# Side-chain changes in a minibinder for carboxymuconolactone decarboxylase

The target is a carboxymuconolactone decarboxylase from Actinomycetes. Its site is mostly helical, with a patch of tyrosine, leucine and proline side chains bordered by charged residues.

Target sequence: MTVETSLTPAVVDRAAGYRTLDEYQDEATQLAALPALERIAPGFPDWIVTSLFGGTYQRPGLTPAERQLVNIATLAVLGGVDPQLTGHIRSALRVGLSREQVVEVLVHQAPYIGAPKALAALRVAAATFEGLDAQ

Starting binder sequence: SPRDERVERVKRAAERLREAVENDEGVEENAIEYWEALLNFFKHLGEDDDDEGEEEIDEAIDELREEVQELMAEYEERRQ

Predicted starting complex, target first:
């Protein structure tokens, strides 16, 4: 078994961006978000999909699930972004993380971001799971 | 071809959106249909082995997107 450790140059690939977005978000979620953002900031949804999902997400160093762990932790630090955190928890489950893993990320954050933000993020996770169970 | 059908879907949806804006009726519903067609087109880029005409089609779709952006900006200004 061979371990590959070389870094690659950044890639920006529009088509790969939209295919990768589809991996993280279903079409209903995309349709709820992208048109509204396009109306306010024309071209910005395409730029985000292309540069983020078609850029940094195309690098070989992290899996889709690992990227969502980073995103969930970052959003918990920010606080006050419950809709975004809800959406990223749903994306995390979609790319193969378990509910237990999502909870463990947020618990692990408590000594770093403080109990109030960690508890707030855990409440968002609980509400997200409850919403998924209710259909 | 499947690619040509995806392009035509985008074009038809853009035209229906233009009509909805002109009639000031059903704009939101038609904007969603346009986005459905556009997302479908983008996520299937490069899935065909035949690249013939792909660059011209991509340019045409981007031009159409600019036209729709202008259309929607004018619509929003008119409503204010």
């Amino acid at each position: 078994m061979t371990v590959e450790t070389s870094l690659t140059p950044a890639v920006v690939d529009r088509a790969a961006g939209y295919r990768t977005l589809d991996e993280y978000q279903d079409e209903a979620t995309q349709l709820a978000a992208l048109p509204a953002l396009e109306r306010i900031a024309p071209g910005f949804p395409d730029w985000i999909v292309t540069s983020l999902f078609g850029g940094t997400y195309q690098r070989p160093g992290l899996t889709p699930a690992e990227r969502q762990l980073v995103n969930i932790a970052t959003l918990a630090v920010l606080g006050g972004v419950d809709p975004q955190l809800t959406g990223h928890i749903r994306s995390a489950l979609r790319v193969g993380l378990s509910r237990e893993q999502v909870v463990e990320v947020l618990v692990h954050q408590a000594p770093y971001i403080g109990a109030p933000k960690a508890l707030a993020a855990l409440r968002v996770a609980a509400a997200t799971f409850e919403g998924l169970d209710a259909q | 071809s499947p690619r040509d059908e995806r392009v035509e879907r985008v074009k038809r949806a853009a035209e229906r959106l233009r009509e909805a804006v002109e009639n000031d009726e059903g704009v939101e519903e038609n904007a969603i249909e346009y986005w459905e067609a556009l997302l479908n087109f983008f996520k299937h880029l490069g899935e065909d082995d035949d690249d013939e005409g792909e660059e011209e089609i991509d340019e045409a779709i981007d031009e159409l997107r600019e036209e729709v952006q202008e259309l929607m900006a004018e619509y929003e200004e008119r409503r204010q």

The 80-residue binder meets this site with its second and third helices and a loop. All structures and outcomes here are computed, and none has been measured.

## Round 1: Glutamine in place of Glu36, methionine in place of Lys43

On the binder's second helix, Glu36 rests against target Leu31, while Lys43 touches target Tyr18 and forms a salt bridge with target Asp22. Changing both is predicted to be damaging. No reliable bound structure emerges; the lost charge pair may matter, but the two effects cannot be separated.

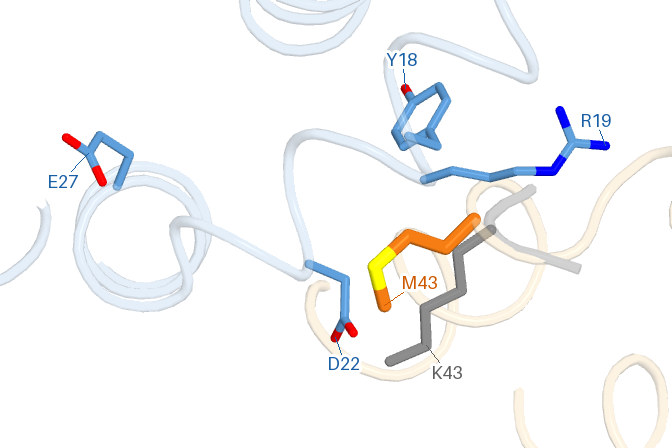
Methionine (orange) in place of binder Lys43 (gray), with target residues including Tyr18 and Asp22 in blue. In every panel, a dashed line is a polar contact in that particular model; only those that persist from model to model count as bonds in the text.

## Round 2: Phenylalanine in place of Trp35

Binder Trp35, on the second helix, lies against target Leu34, Pro35 and Glu38. Phenylalanine is predicted to be damaging, and the binder's placement becomes uncertain. The smaller ring probably covers too little of this patch.

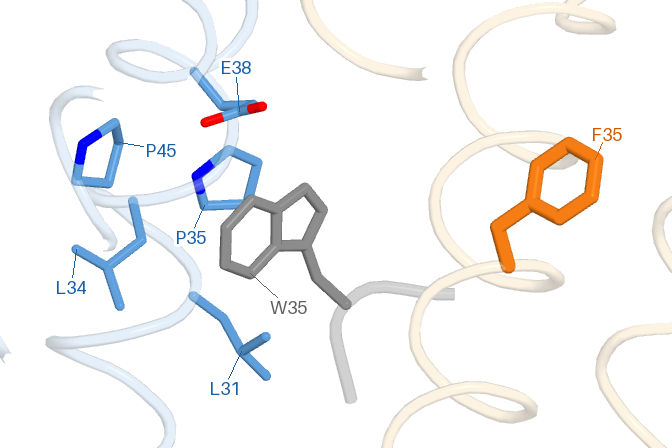
Phenylalanine in place of binder Trp35, overlaid on the earlier pose near target Leu34, Pro35 and Glu38.

## Round 3: Threonine in place of Asp62

From the third helix, binder Asp62 makes a salt bridge with target Arg14. The prediction for threonine is damaging, with no dependable model of the complex. A neutral hydroxyl is presumably a poor substitute for the carboxylate.

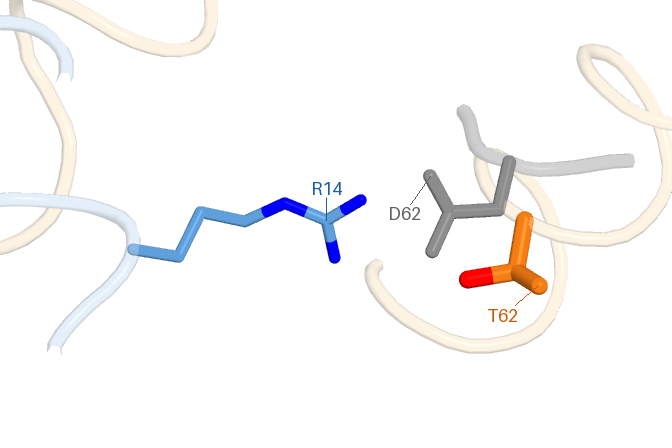
Threonine in place of binder Asp62, beside target Arg14.

## Round 4: Methionine in place of Phe42

Binder Phe42, on the second helix, sits against target Arg14 and Tyr18. Methionine is predicted to be tolerated, ranking about level, and is not carried forward. It touches the same residues, suggesting that a long, flexible nonpolar chain can stand in for the ring.

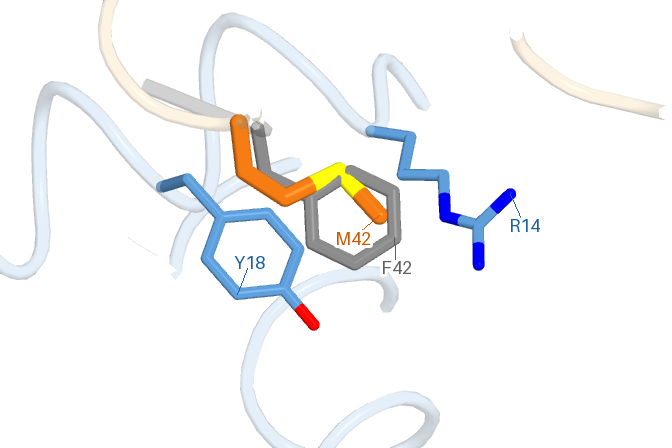
Methionine in place of binder Phe42, with target Arg14 and Tyr18.

## Round 5: Phenylalanine in place of Asp62

Binder Asp62, the partner of target Arg14, now becomes aromatic. This change is predicted to be damaging and leaves the contacts unresolved. Rings can stack on arginine, but together with the threonine result, this points to a need for negative charge.

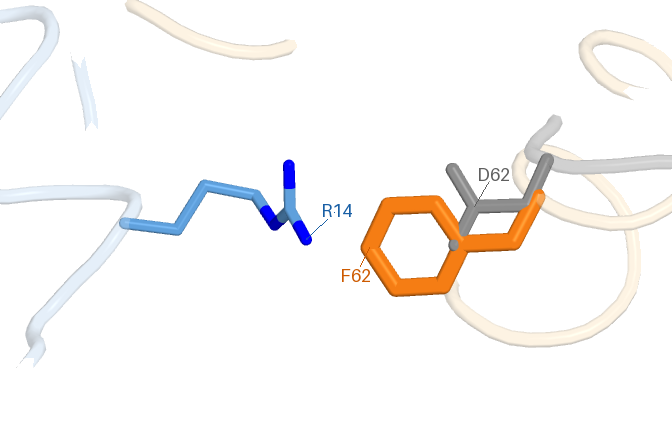
Phenylalanine in place of binder Asp62, near target Arg14.

## Round 6: Valine in place of Phe42

A short, branched side chain replaces the binder ring that meets target Arg14 and Tyr18. The predicted effect is damaging, and the binder cannot be placed reliably. Valine probably lacks methionine's reach, and it also suits helices less well.

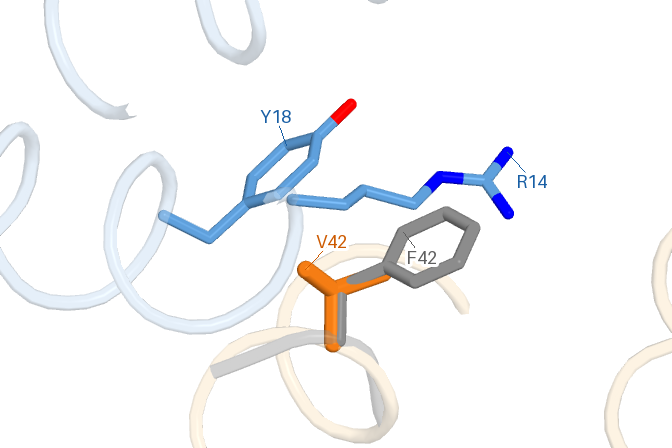
Valine in place of binder Phe42, superimposed on the earlier pose with target Arg14 and Tyr18.

## Round 7: Alanine in place of Lys43

Binder Lys43, which contacts target Tyr18 and Asp22, is trimmed to a methyl group. Alanine is predicted to be damaging. No clear binding arrangement results, plausibly because both the packing and the salt bridge are removed.

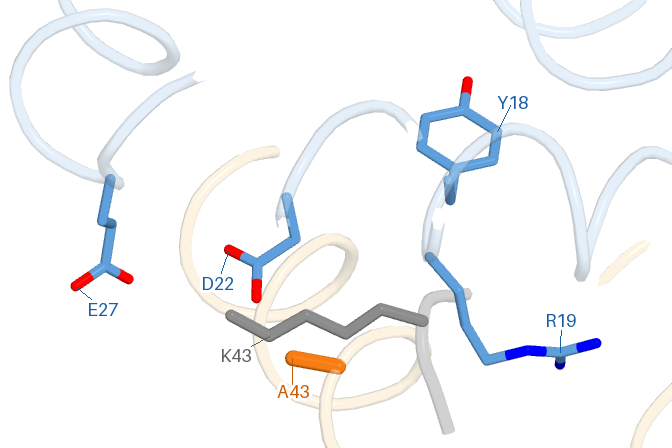
Alanine in place of binder Lys43, near target Tyr18 and Asp22.

## Round 8: Isoleucine in place of Trp35, methionine in place of Lys43

Binder Trp35 covers target Leu34, Pro35 and Glu38, and binder Lys43 reaches target Tyr18 and Asp22. Together the changes are predicted to be damaging, with no trustworthy pose. Reduced surface, lost charge or both could be responsible.

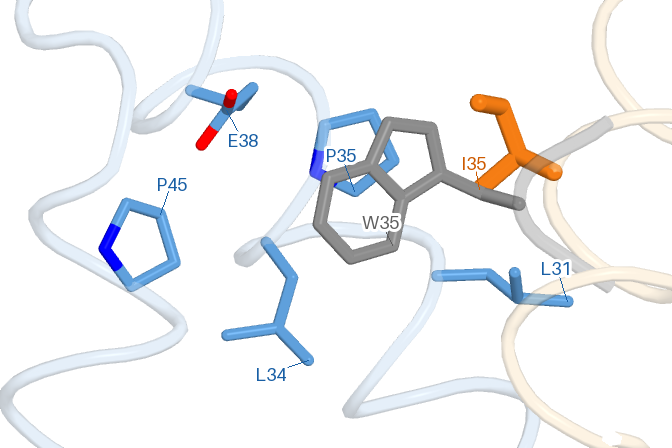
Isoleucine in place of binder Trp35, overlaid on the earlier pose beside target Leu34, Pro35 and Glu38.

## Round 9: Valine in place of Leu39, arginine in place of Lys43

Binder Leu39 nestles among target Tyr18, Leu31 and Leu34, one helical turn from the lysine that meets target Tyr18 and Asp22. The pair is predicted to be damaging, and the complex is poorly defined. Both changes preserve chemical class, so shape may matter at either position or both.

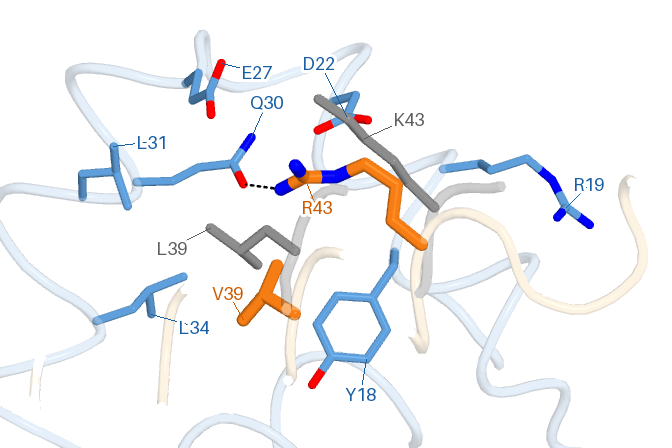
Valine and arginine in place of binder Leu39 and Lys43, near target Tyr18, Asp22, Leu31 and Leu34.

## Round 10: Tryptophan in place of Leu45, tyrosine in place of Asp62

In the binder's loop, Leu45 touches target Ala15 and makes a backbone hydrogen bond to target Arg19; binder Asp62 pairs with target Arg14. Introducing both rings is predicted to be damaging. No credible pose remains, and losing the acid could suffice, so tryptophan's own effect is unknown.

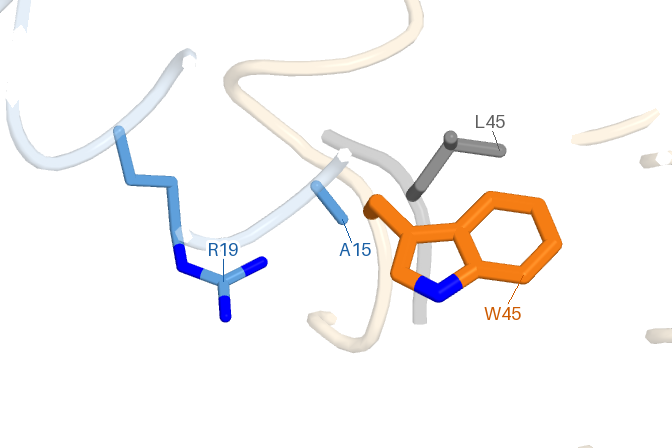
Tryptophan in place of binder Leu45, with target Ala15 and Arg19.

## Round 11: Arginine in place of Glu36

This change reverses the charge of binder Glu36, which leans on target Leu31. It is predicted to be advantageous, and the variant replaces the start as the best design so far. The arginine lies against target Glu27 and forms a salt bridge with it, an attraction unavailable to glutamate and the likely source of the gain.

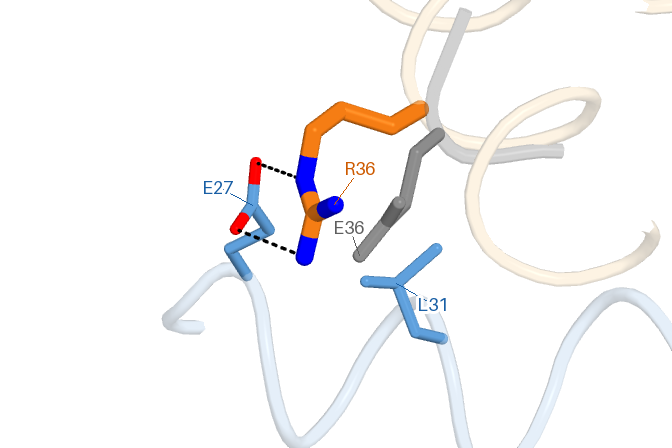
Arginine in place of binder Glu36, with target Glu27 and Leu31.

## Round 12: Aspartate in place of Phe42, glutamate in place of Leu45

Binder Phe42 contacts target Arg14 and Tyr18, and binder Leu45 contacts target Ala15. The two acids are predicted to be damaging, leaving the binder's position in doubt. Nearby target arginines apparently cannot compensate for the lost nonpolar packing.

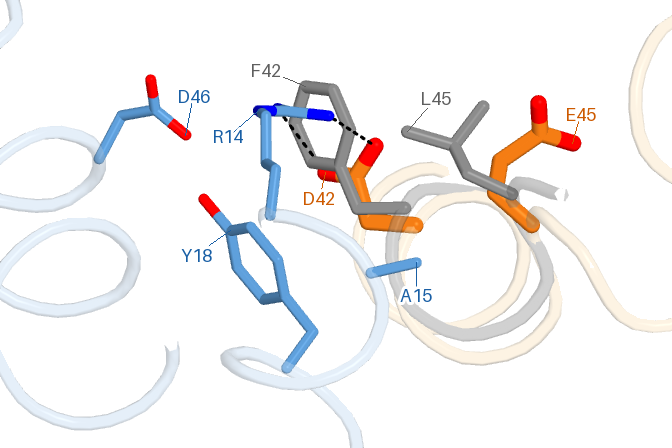
Aspartate and glutamate in place of binder Phe42 and Leu45, near target Arg14, Ala15 and Tyr18.

## Round 13: Valine in place of Ile32

Binder Ile32, on the second helix, only grazes target Leu31. Valine is predicted to be tolerated, with essentially unchanged standing, so isoleucine stays. The new contact is just as faint, which may explain why one carbon fewer matters little.

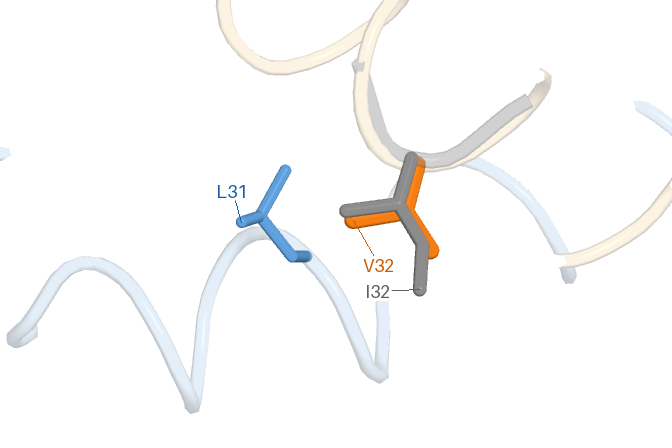
Valine in place of binder Ile32, beside target Leu31.

## Round 14: Proline in place of Arg65

On the third helix, binder Arg65 packs and forms a salt bridge with target Asp46, while lying near the like charge of target Arg14. Proline is predicted to be severely damaging, and no convincing complex is obtained. Besides removing the charge pair, it probably disrupts the helix, since it lacks a backbone amide hydrogen.

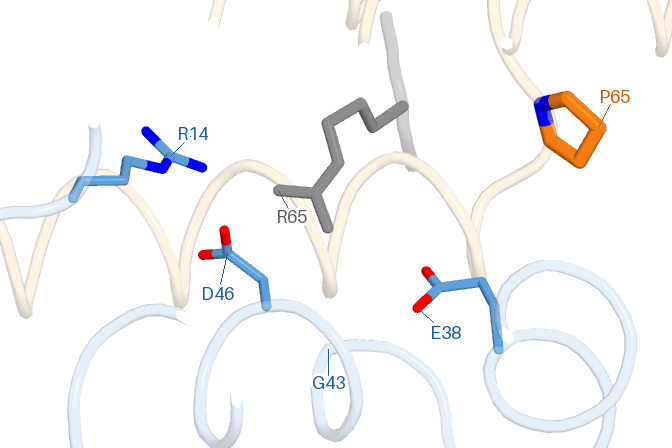
Proline in place of binder Arg65, superimposed on the earlier pose near target Arg14 and Asp46.

## Round 15: Tyrosine in place of Ala31

Binder Ala31, on the second helix, has no consistent contact with the target. Tyrosine is predicted to be strongly advantageous and joins Arg36 in the best design so far. It lies against target Pro35 and Arg39 and hydrogen-bonds to that proline's backbone, probably helping by extending the interface.

Elsewhere, binder Glu28 gains a salt bridge with target Arg39, and binder Ile32 settles against target Leu31 and Pro35. Binder Leu39 and Glu76 lose contact with target Leu34 and Arg39, respectively.

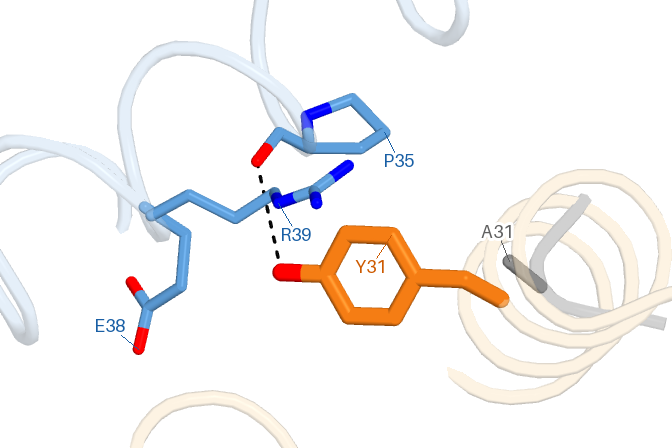
Tyrosine in place of binder Ala31, with target Pro35, Glu38 and Arg39.

## Round 16: Glutamate in place of Asp58, aspartate in place of Gln69

On the binder's third helix, Asp58 makes no lasting target contact, while Gln69 touches target Glu38 and Pro42 and hydrogen-bonds to the former. The combination is predicted to be advantageous, and both changes are kept.

The longer binder Glu58 reaches target Arg14 in a salt bridge. Binder Asp69 still touches target Glu38, but loses the hydrogen bond and proline contact and brings like charges together. The new bridge may outweigh these costs, although neither change is tested alone.

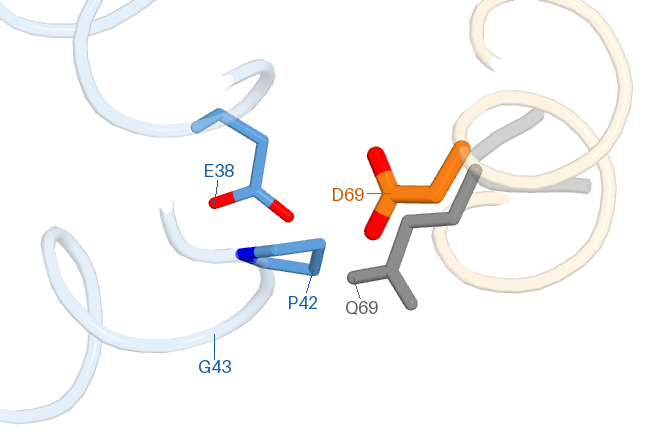
Aspartate in place of binder Gln69, near target Glu38 and Pro42.

## What the target wants from a binder

The best design overall carries Tyr31, Arg36, Glu58 and Asp69. It ranks far above the start, and its interface is predicted with confidence.

Final sequence: SPRDERVERVKRAAERLREAVENDEGVEENYIEYWRALLNFFKHLGEDDDDEGEEEIEEAIDELREEVDELMAEYEERRQ

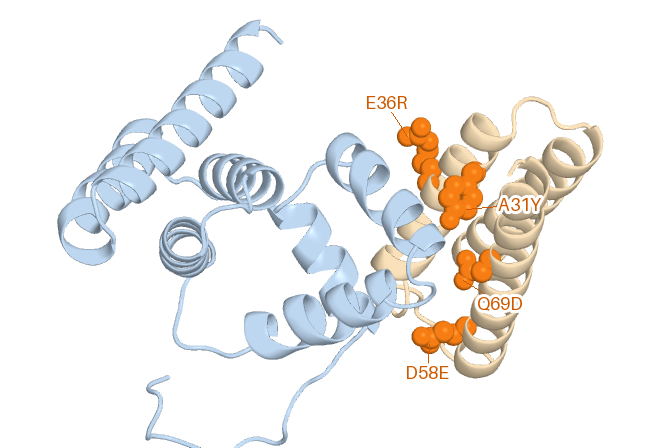
The final complex, with the target pale blue, the binder pale orange and side chains that differ from the start as orange spheres.

The predictions favor a nonpolar face on the binder's second helix: tyrosine at 31 and tryptophan at 35 around target Pro35, and leucine at 39 with phenylalanine or methionine at 42 against target Tyr18. Around this face they favor complementary charges, with binder Arg36, Lys43 and Arg65 meeting target Glu27, Asp22 and Asp46, respectively. In the final model, binder acids at 58 and 62 pair with target Arg14, and those at 28 and 76 with target Arg39.

On the binder, the predictions argue against shrinking Trp35, shortening position 42 to valine, removing the charge at 43 or 62, and putting proline into the helix at 65.